The target is an RNA 2',3'-cyclic phosphodiesterase from Bacillaceae, and its partner here was a 91-residue helical minibinder.

Target sequence: MNLPHYFIALPLPDFLKEQYASWQRALKDKLPYKQWTHPEDLHITLKFLGAVEEKQFQTLKQSIKTIENVHAFPLTAEPLGTFGHPEKPRVLWAGVERKHELIRLQKTIEEIAVKVGLQQEKRAYLPHITLAKKWTGGAQDLSGLKQNYTGRQTFKVKQVVIYRIHPGKSPTYQVVAAYDLTRGGDVNGTAN

Starting binder sequence: SEEEEMRRIREEFERDMERIVEQYPEIAGLSEEEIRKKAKEDTEHYLESYDAHLAQHGLSPLMEKLLDELEEIAEKAKKRMIEAALEAKKQ

Computed backbone of the complex, before any changes:
């Protein structure tokens, strides 16, 4: 029997899932990607865990609870981008602001995971929202197309989740743990 | 090194594929069409998990080459999964 696979991520609010579903519908007939992320599966990954044994997973779940002391923060979704060959990019994504609160949260998650015995990721963290993967067609110049998907949206990061991956299902990811961040401080304005 | 990490990842993926191949005689009771569909689904979802993980931090030429190699390994494993189940079906 295969071990469960998991990852730790930020869920997206519904209005962003709807916006990206709309982008995906418009792009499906223009870009030859084999796989388009189901809108309910859209997320910002903090750390891939891969296969995790049950006892280690339970320890991780308990250890992650300390992030509930982190304050919720605003984050900006950014324009369309790609990873891989510029004219046949393997990954199509929507960008995410490299905000210092996000980078710190990701580093904290990494440190907790390593302390419970999971493997350290040595590559730089590049936050993004994967929209599609696996280019199957000929090379294309994407610069003109990307200019049509430059909207920026600010949303509040207020929860971290652990997703379990269910191969063969759609949507594929199941929330198996959720951690609410501390609400940002009250508005610091004076009563004037 | 990046090369050593890629060898480790390739070996891990090969072990995952072999484990699944070894389980395929257990589904010999399914129709041939169902066996082929399940083999496709199993290999694609494992390949997807590795692809997503590797692509998470940008893609170097070596990582793209590794992803292409994993696709080849998965295709070969899928063939062996189907063969194992169909051979057991003849039993």
């Amino acid at each position: 029997m295969n071990l469960p696979h998991y990852f730790i991520a930020l869920p997206l609010p519904d209005f962003l899932k709807e916006q990206y579903a709309s982008w995906q519908r418009a792009l499906k007939d223009k870009l030859p990607y084999k796989q388009w992320t189901h809108p309910e599966d859209l997320h910002i990954t903090l750390k891939f865990l891969g296969a995790v044994e049950e006892k280690q997973f339970q320890t991780l779940k308990q250890s992650i609870k300390t992030i509930e002391n982190v304050h919720a923060f605003p984050l900006t979704a950014e324009p369309l981008g790609t990873f891989g060959h510029p004219e046949k990019p393997r990954v199509l994504w929507a960008g995410v602001e490299r905000k210092h609160e996000l980078i710190r949260l990701q580093k904290t998650i990494e440190e907790i995971a390593v302390k419970v015995g999971l493997q350290q990721e040595k590559r730089a963290y590049l936050p993004h929202i994967t929209l599609a993967k696996k280019w199957t067609g000929g090379a294309q110049d994407l610069s003109g197309l990307k200019q049509n998907y430059t909207g920026r949206q600010t949303f509040k990061v207020k929860q971290v989740v652990i997703y379990r991956i269910h191969p063969g299902k759609s949507p594929t990811y199941q929330v198996v743990a959720a951690y609410d961040l501390t609400r940002g401080g009250d508005v610091n304005g004076t009563a004037n | 090194s990046e090369e050593e990490e890629m060898r480790r990842i390739r070996e891990e993926f090969e072990r995952d594929m072999e484990r699944i191949v070894e389980q395929y005689p257990e589904i010999a009771g399914l129709s041939e069409e169902e066996i082929r569909k399940k083999a496709k689904e199993d290999t694609e979802h494992y390949l997807e998990s590795y692809d997503a993980h590797l692509a998470q931090h940008g893609l170097s030429p070596l990582m793209e080459k590794l992803l292409d190699e994993l696709e080849e390994i998965a295709e070969k494993a899928k063939k062996r999964m189907i063969e194992a189940a169909l051979e057991a079906k003849k039993q």

The site on the target spanned strands carrying H5, F7, T45, F48, R90, K133, I165 and Y173, along with loops carrying E121, R123 and P167. The binder met it mainly through its second helix, with help from the third. All structures were computed, and every change in binding reflects a model's assessment of the interface rather than a measurement.

The first step was H53R, and as a result predicted affinity increased. In the binder's second helix, histidine had rested against target F48 and made a backbone hydrogen bond to target R123. Arginine did the same, so the contacts did not explain the gain. The edit was carried forward.

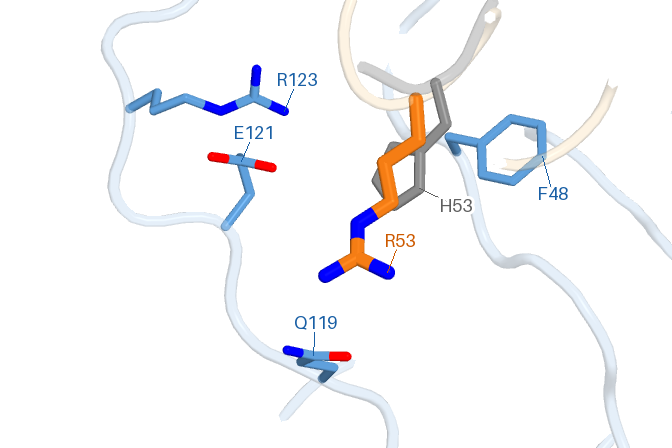
H53R beside target F48, Q119, E121 and R123, with the old side chain gray, the new one orange and target residues blue. Each close-up shows one of several predicted models, with close polar atoms joined by dashes; only those that persist from model to model count as bonds in the text.

Per the model, A52I, one position earlier, probably boosted affinity. Alanine had reached only target F48, whereas isoleucine also lay against F7, I165 and Y173, which suggests that it filled a hydrophobic hollow. Nearby hydrogen bonds shifted as well: binder E48 exchanged target Q35 for Y173, and binder S49 replaced H45 as the partner of target H5. The isoleucine was kept.

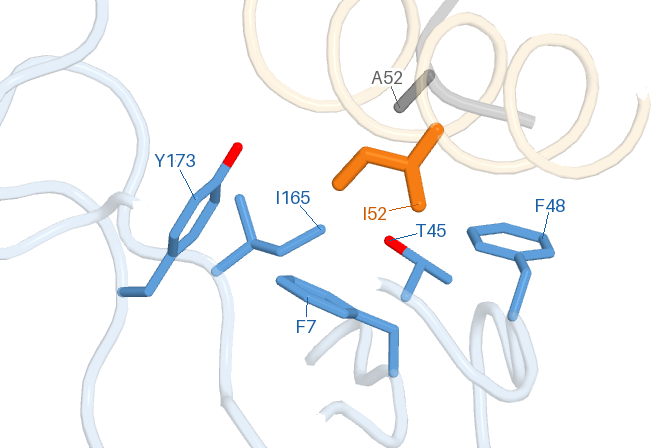
A52I among target F7, T45, F48, I165 and Y173.

When H45L was set against the best design so far, a large predicted advantage went to the variant. Both side chains, on the second helix, touched target H5, I165 and P167. Leucine plausibly suited this largely nonpolar patch because it could be buried without stripping water from a polar ring. It joined R53 and I52 in the design.

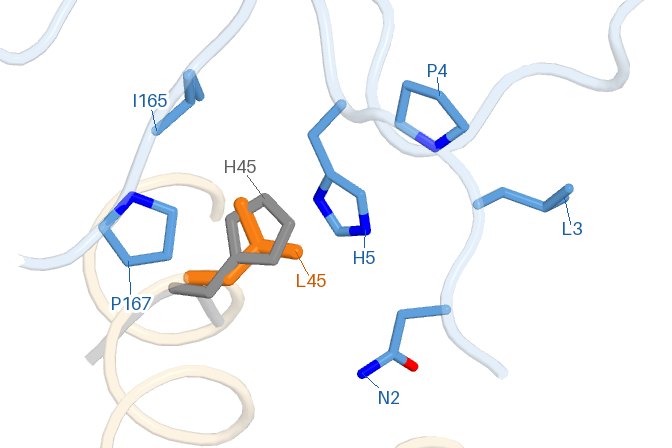
H45L near target H5, I165 and P167.

Computationally, the binder carrying I52S bound less well than the best design so far. Serine retained target F48 but gave up F7, I165 and Y173, leaving the same limited contact that alanine had made. This supported the inference that the hollow needed nonpolar bulk, and isoleucine stayed.

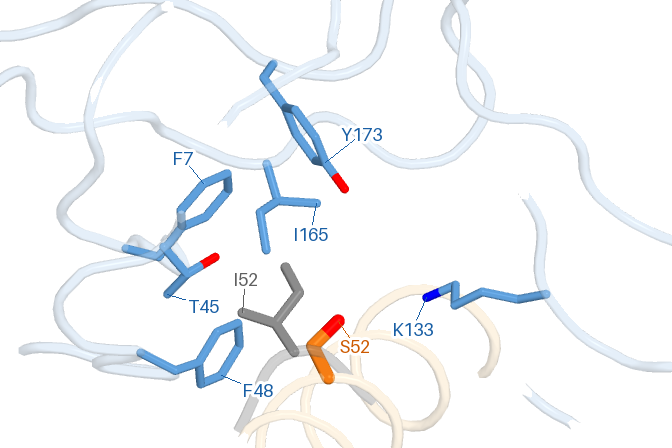
I52S with target F7, F48, I165 and Y173.

After E48W, modelled binding deteriorated sharply. The second-helix glutamate had formed a salt bridge with target K133. Tryptophan preserved the contacts with target I165 and Y173 and added T172, but could not pair with the lysine. The lost charge, the bulky ring or both were probably responsible, and the edit was dropped.

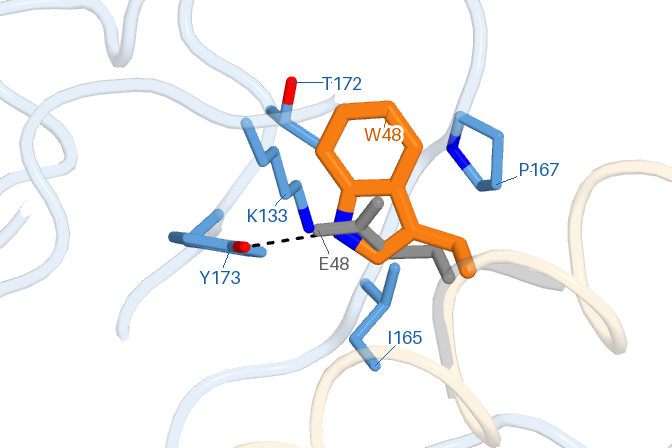
E48W beside target K133, I165, T172 and Y173.

The next step was A55E: no appreciable change in predicted binding. Alanine, on the second helix, had only grazed target F83 and H128, while glutamate lay against target V91 and hydrogen-bonded to T130. The cost of partly burying a charge may have offset these contacts. Alanine was retained.

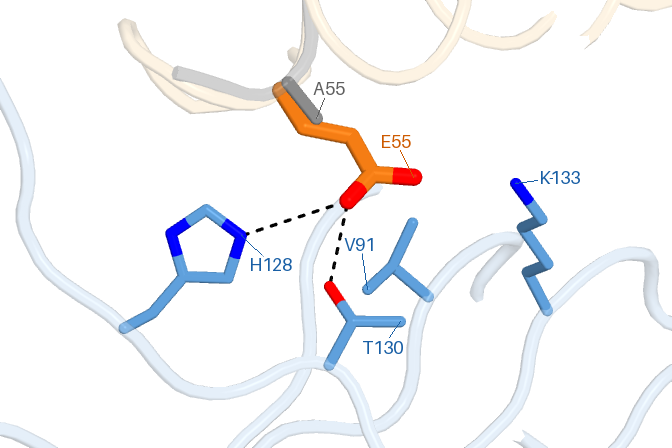
A55E with target V91, H128, T130 and K133.

As a result of R53Q+L54G+D68I, predicted affinity fell steeply. Binder R53 had rested on target F48, binder L54 had brushed target R123, and D68 in the third helix had paired with target R90. The variant could not be placed reliably, so its contacts were unknown. Glycine may have loosened the helix, and isoleucine could not form a salt bridge, but no single edit could be blamed. None was kept.

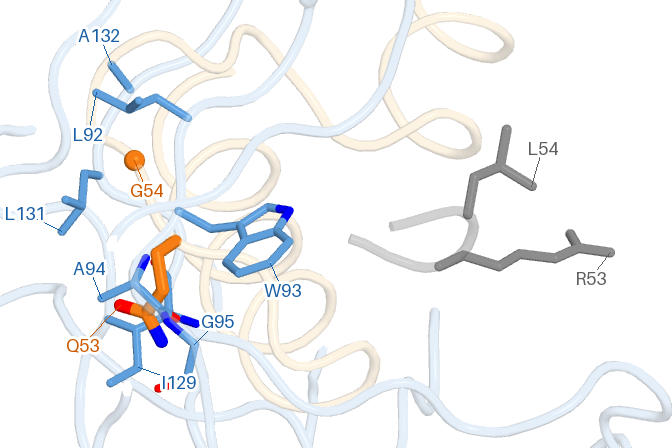
R53Q+L54G, laid onto the earlier design's pose, with target L92, W93, I129 and L131.

According to the model, E44Y probably did not alter affinity. The second-helix glutamate had skimmed target P167 and G168, and tyrosine settled more fully against P167, as did binder E41. Aromatic rings often sit well on proline, but this contact apparently added little, and the edit was set aside.

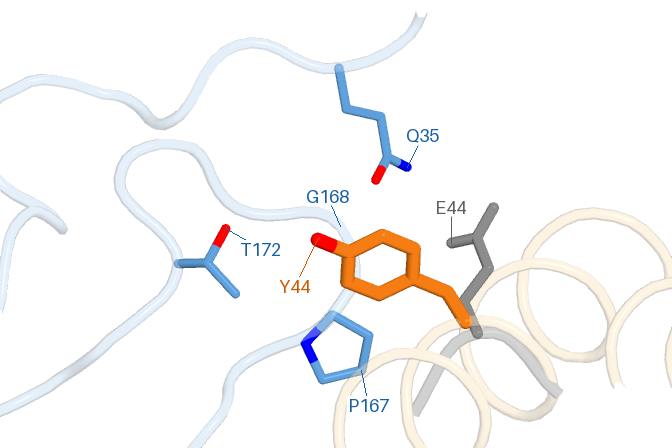
E44Y near target Q35, P167, G168 and T172.

L59M against the best design so far was a predicted tie. From the loop between the binder's second and third helices, either side chain lay against target F83 and R90. Similar size and nonpolar character seemed to make them interchangeable, and leucine remained.

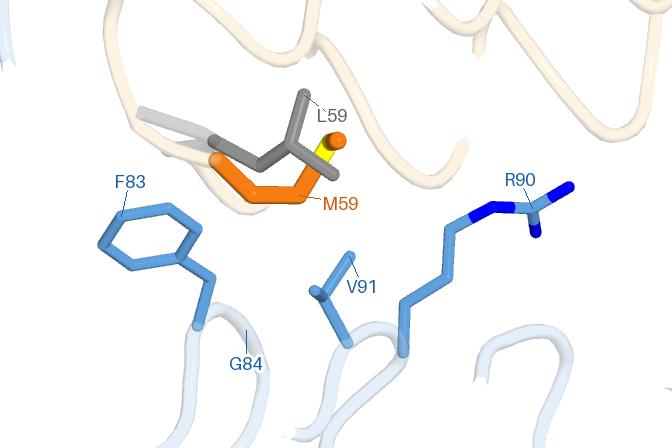
L59M beside target F83, G84, R90 and V91.

In the computation, the binder carrying E26D+R53E+E71V compared unfavorably with the best design so far. Position 26, in the first helix, hardly reached target M1 in either form. Binder E53 still touched target F48 and gained a salt bridge with R123, but brought its negative charge close to target E121. In the third helix, valine gave up the salt bridges that E71 had made with target R90 and K134. Either electrostatic change could have contributed, and the set was discarded.

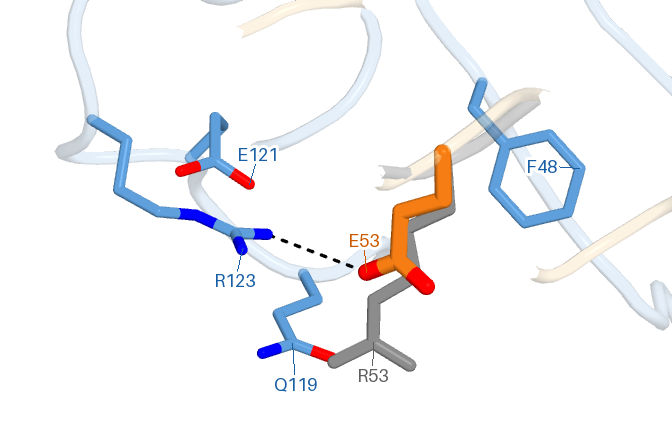
R53E with target F48, Q119, E121 and R123.

Predicted binding after K38M remained comparable. The second-helix lysine had made only glancing contact with target M1, whereas methionine nestled against it, joined by binder Y24. A chain terminus is often mobile, which may explain why covering it brought no benefit. The edit was not adopted.

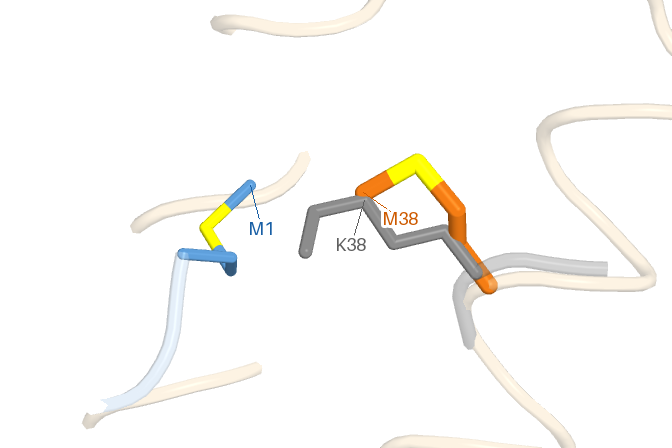
K38M beside target M1.

Then came L45D: a much worse binder in the model. Leucine had lain against target H5, I165 and P167, and aspartate kept H5 and P167 but lost I165. Elsewhere, binder H57 lost a hydrogen bond to target E121, and binder E5 came close to that same like-charged residue. A short, charged side chain probably fitted this largely nonpolar patch poorly, in keeping with the earlier preference for leucine over histidine. Leucine was retained.

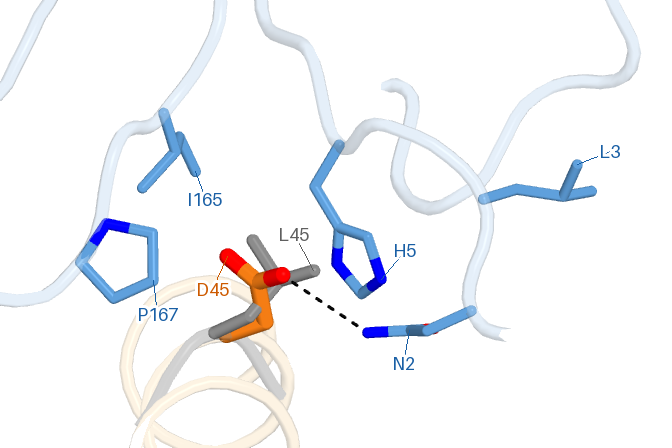
L45D near target N2, L3, H5, I165 and P167.

With E26V, computed affinity held. The first-helix glutamate had scarcely met target M1, and valine made no lasting contact with the target. There seemed to be little to gain or lose here, and glutamate stayed.

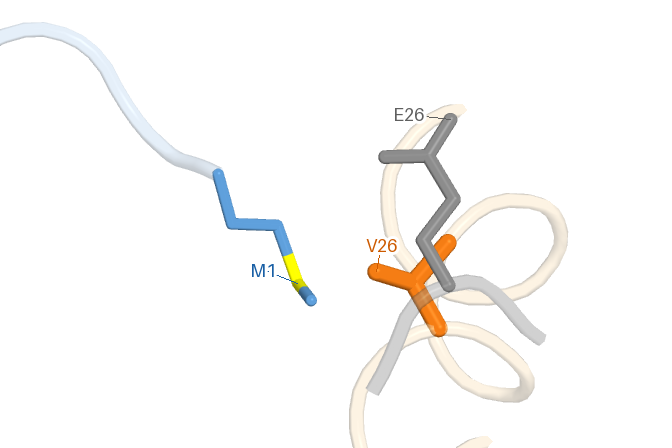
E26V with target M1.

Per the model, Q23V+L54Y+E64S probably raised affinity. In the first helix, valine lost the contact that Q23 had made with target M1. In the second, tyrosine lay against target R123, which leucine had only brushed. In the third, serine kept the contact of E64 with target R90 but lost its hydrogen bond to the backbone of target H85. An aromatic ring against arginine offered a plausible explanation, although the edits were never tested separately. All three were carried forward.

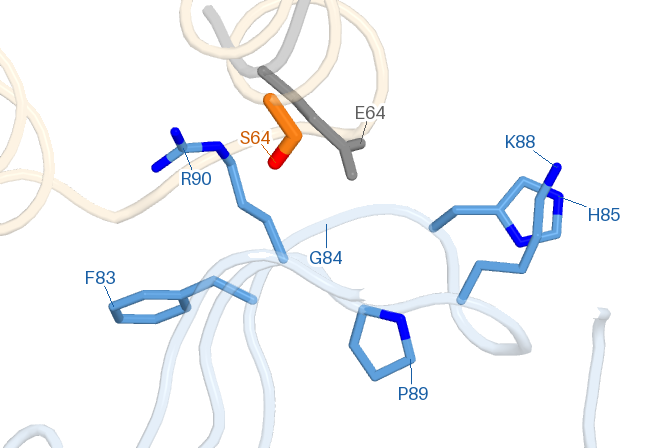
E64S beside target F83, G84, H85, K88, P89 and R90.

When I52Y+Q56S+E71W was compared with the best design so far, the latter held the predicted advantage by a wide margin. Binder Y52 kept target F7 and F48 and hydrogen-bonded to H43 and T45, but lost I165 and Y173. Binder Q56 had touched target T45 and shared a backbone hydrogen bond with L126, while serine made only faint contacts. Binder W71 merely grazed target K34, abandoning the salt bridges to R90 and K134. Any of these losses could have mattered, and the edits were rejected.

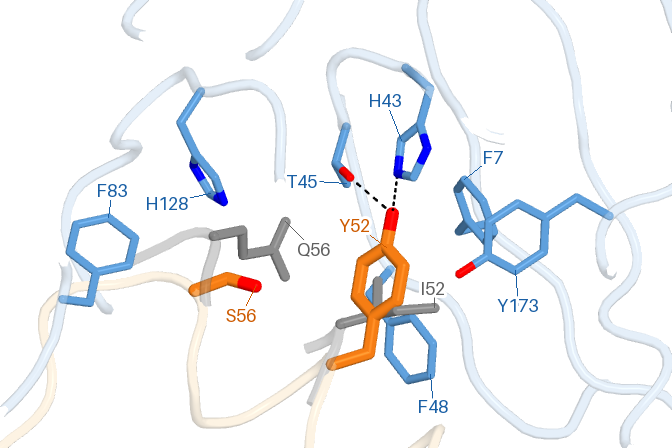
I52Y+Q56S among target F7, H43, T45, F48, F83, H128 and Y173.

The best design overall carried Q23V+H45L+A52I+H53R+L54Y+E64S. It was predicted to bind far better than the starting design, and its interface was modelled with confidence.

Final binder sequence: SEEEEMRRIREEFERDMERIVEVYPEIAGLSEEEIRKKAKEDTELYLESYDIRYAQHGLSPLMSKLLDELEEIAEKAKKRMIEAALEAKKQ

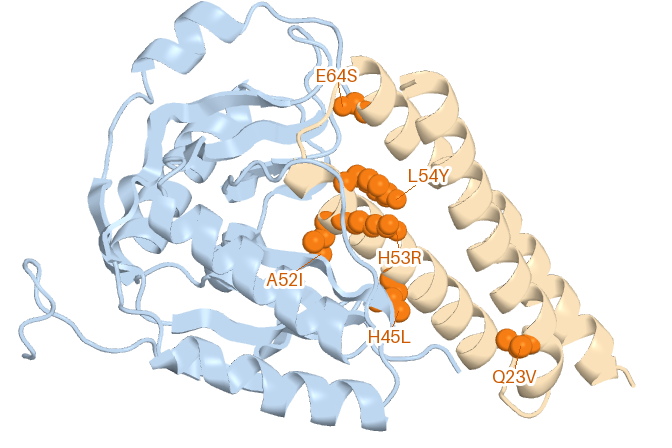
The whole final complex, with the target pale blue, the binder pale orange and the side chains that differ from the start as orange spheres.

The predictions favored a second helix with a nonpolar center: leucine at binder position 45 against target H5, I165 and P167, and isoleucine at 52 among target F7, F48, I165 and Y173. Beside these, they preferred glutamate to tryptophan at 48, opposite target K133, and arginine to histidine at 53. Tyrosine at 54, against target R123, was supported only as part of a combination. Binder D51, D68 and E71 complemented the basic patch formed by target R90, K133 and K134, though their individual worth was not isolated. Single edits at binder positions 26, 38, 44, 55 and 59 made little predicted difference. The predictions argued against polar or charged side chains at 45, small ones at 52 and a bulky neutral ring at 48, and, less certainly, against removing the acids that formed salt bridges with target R90.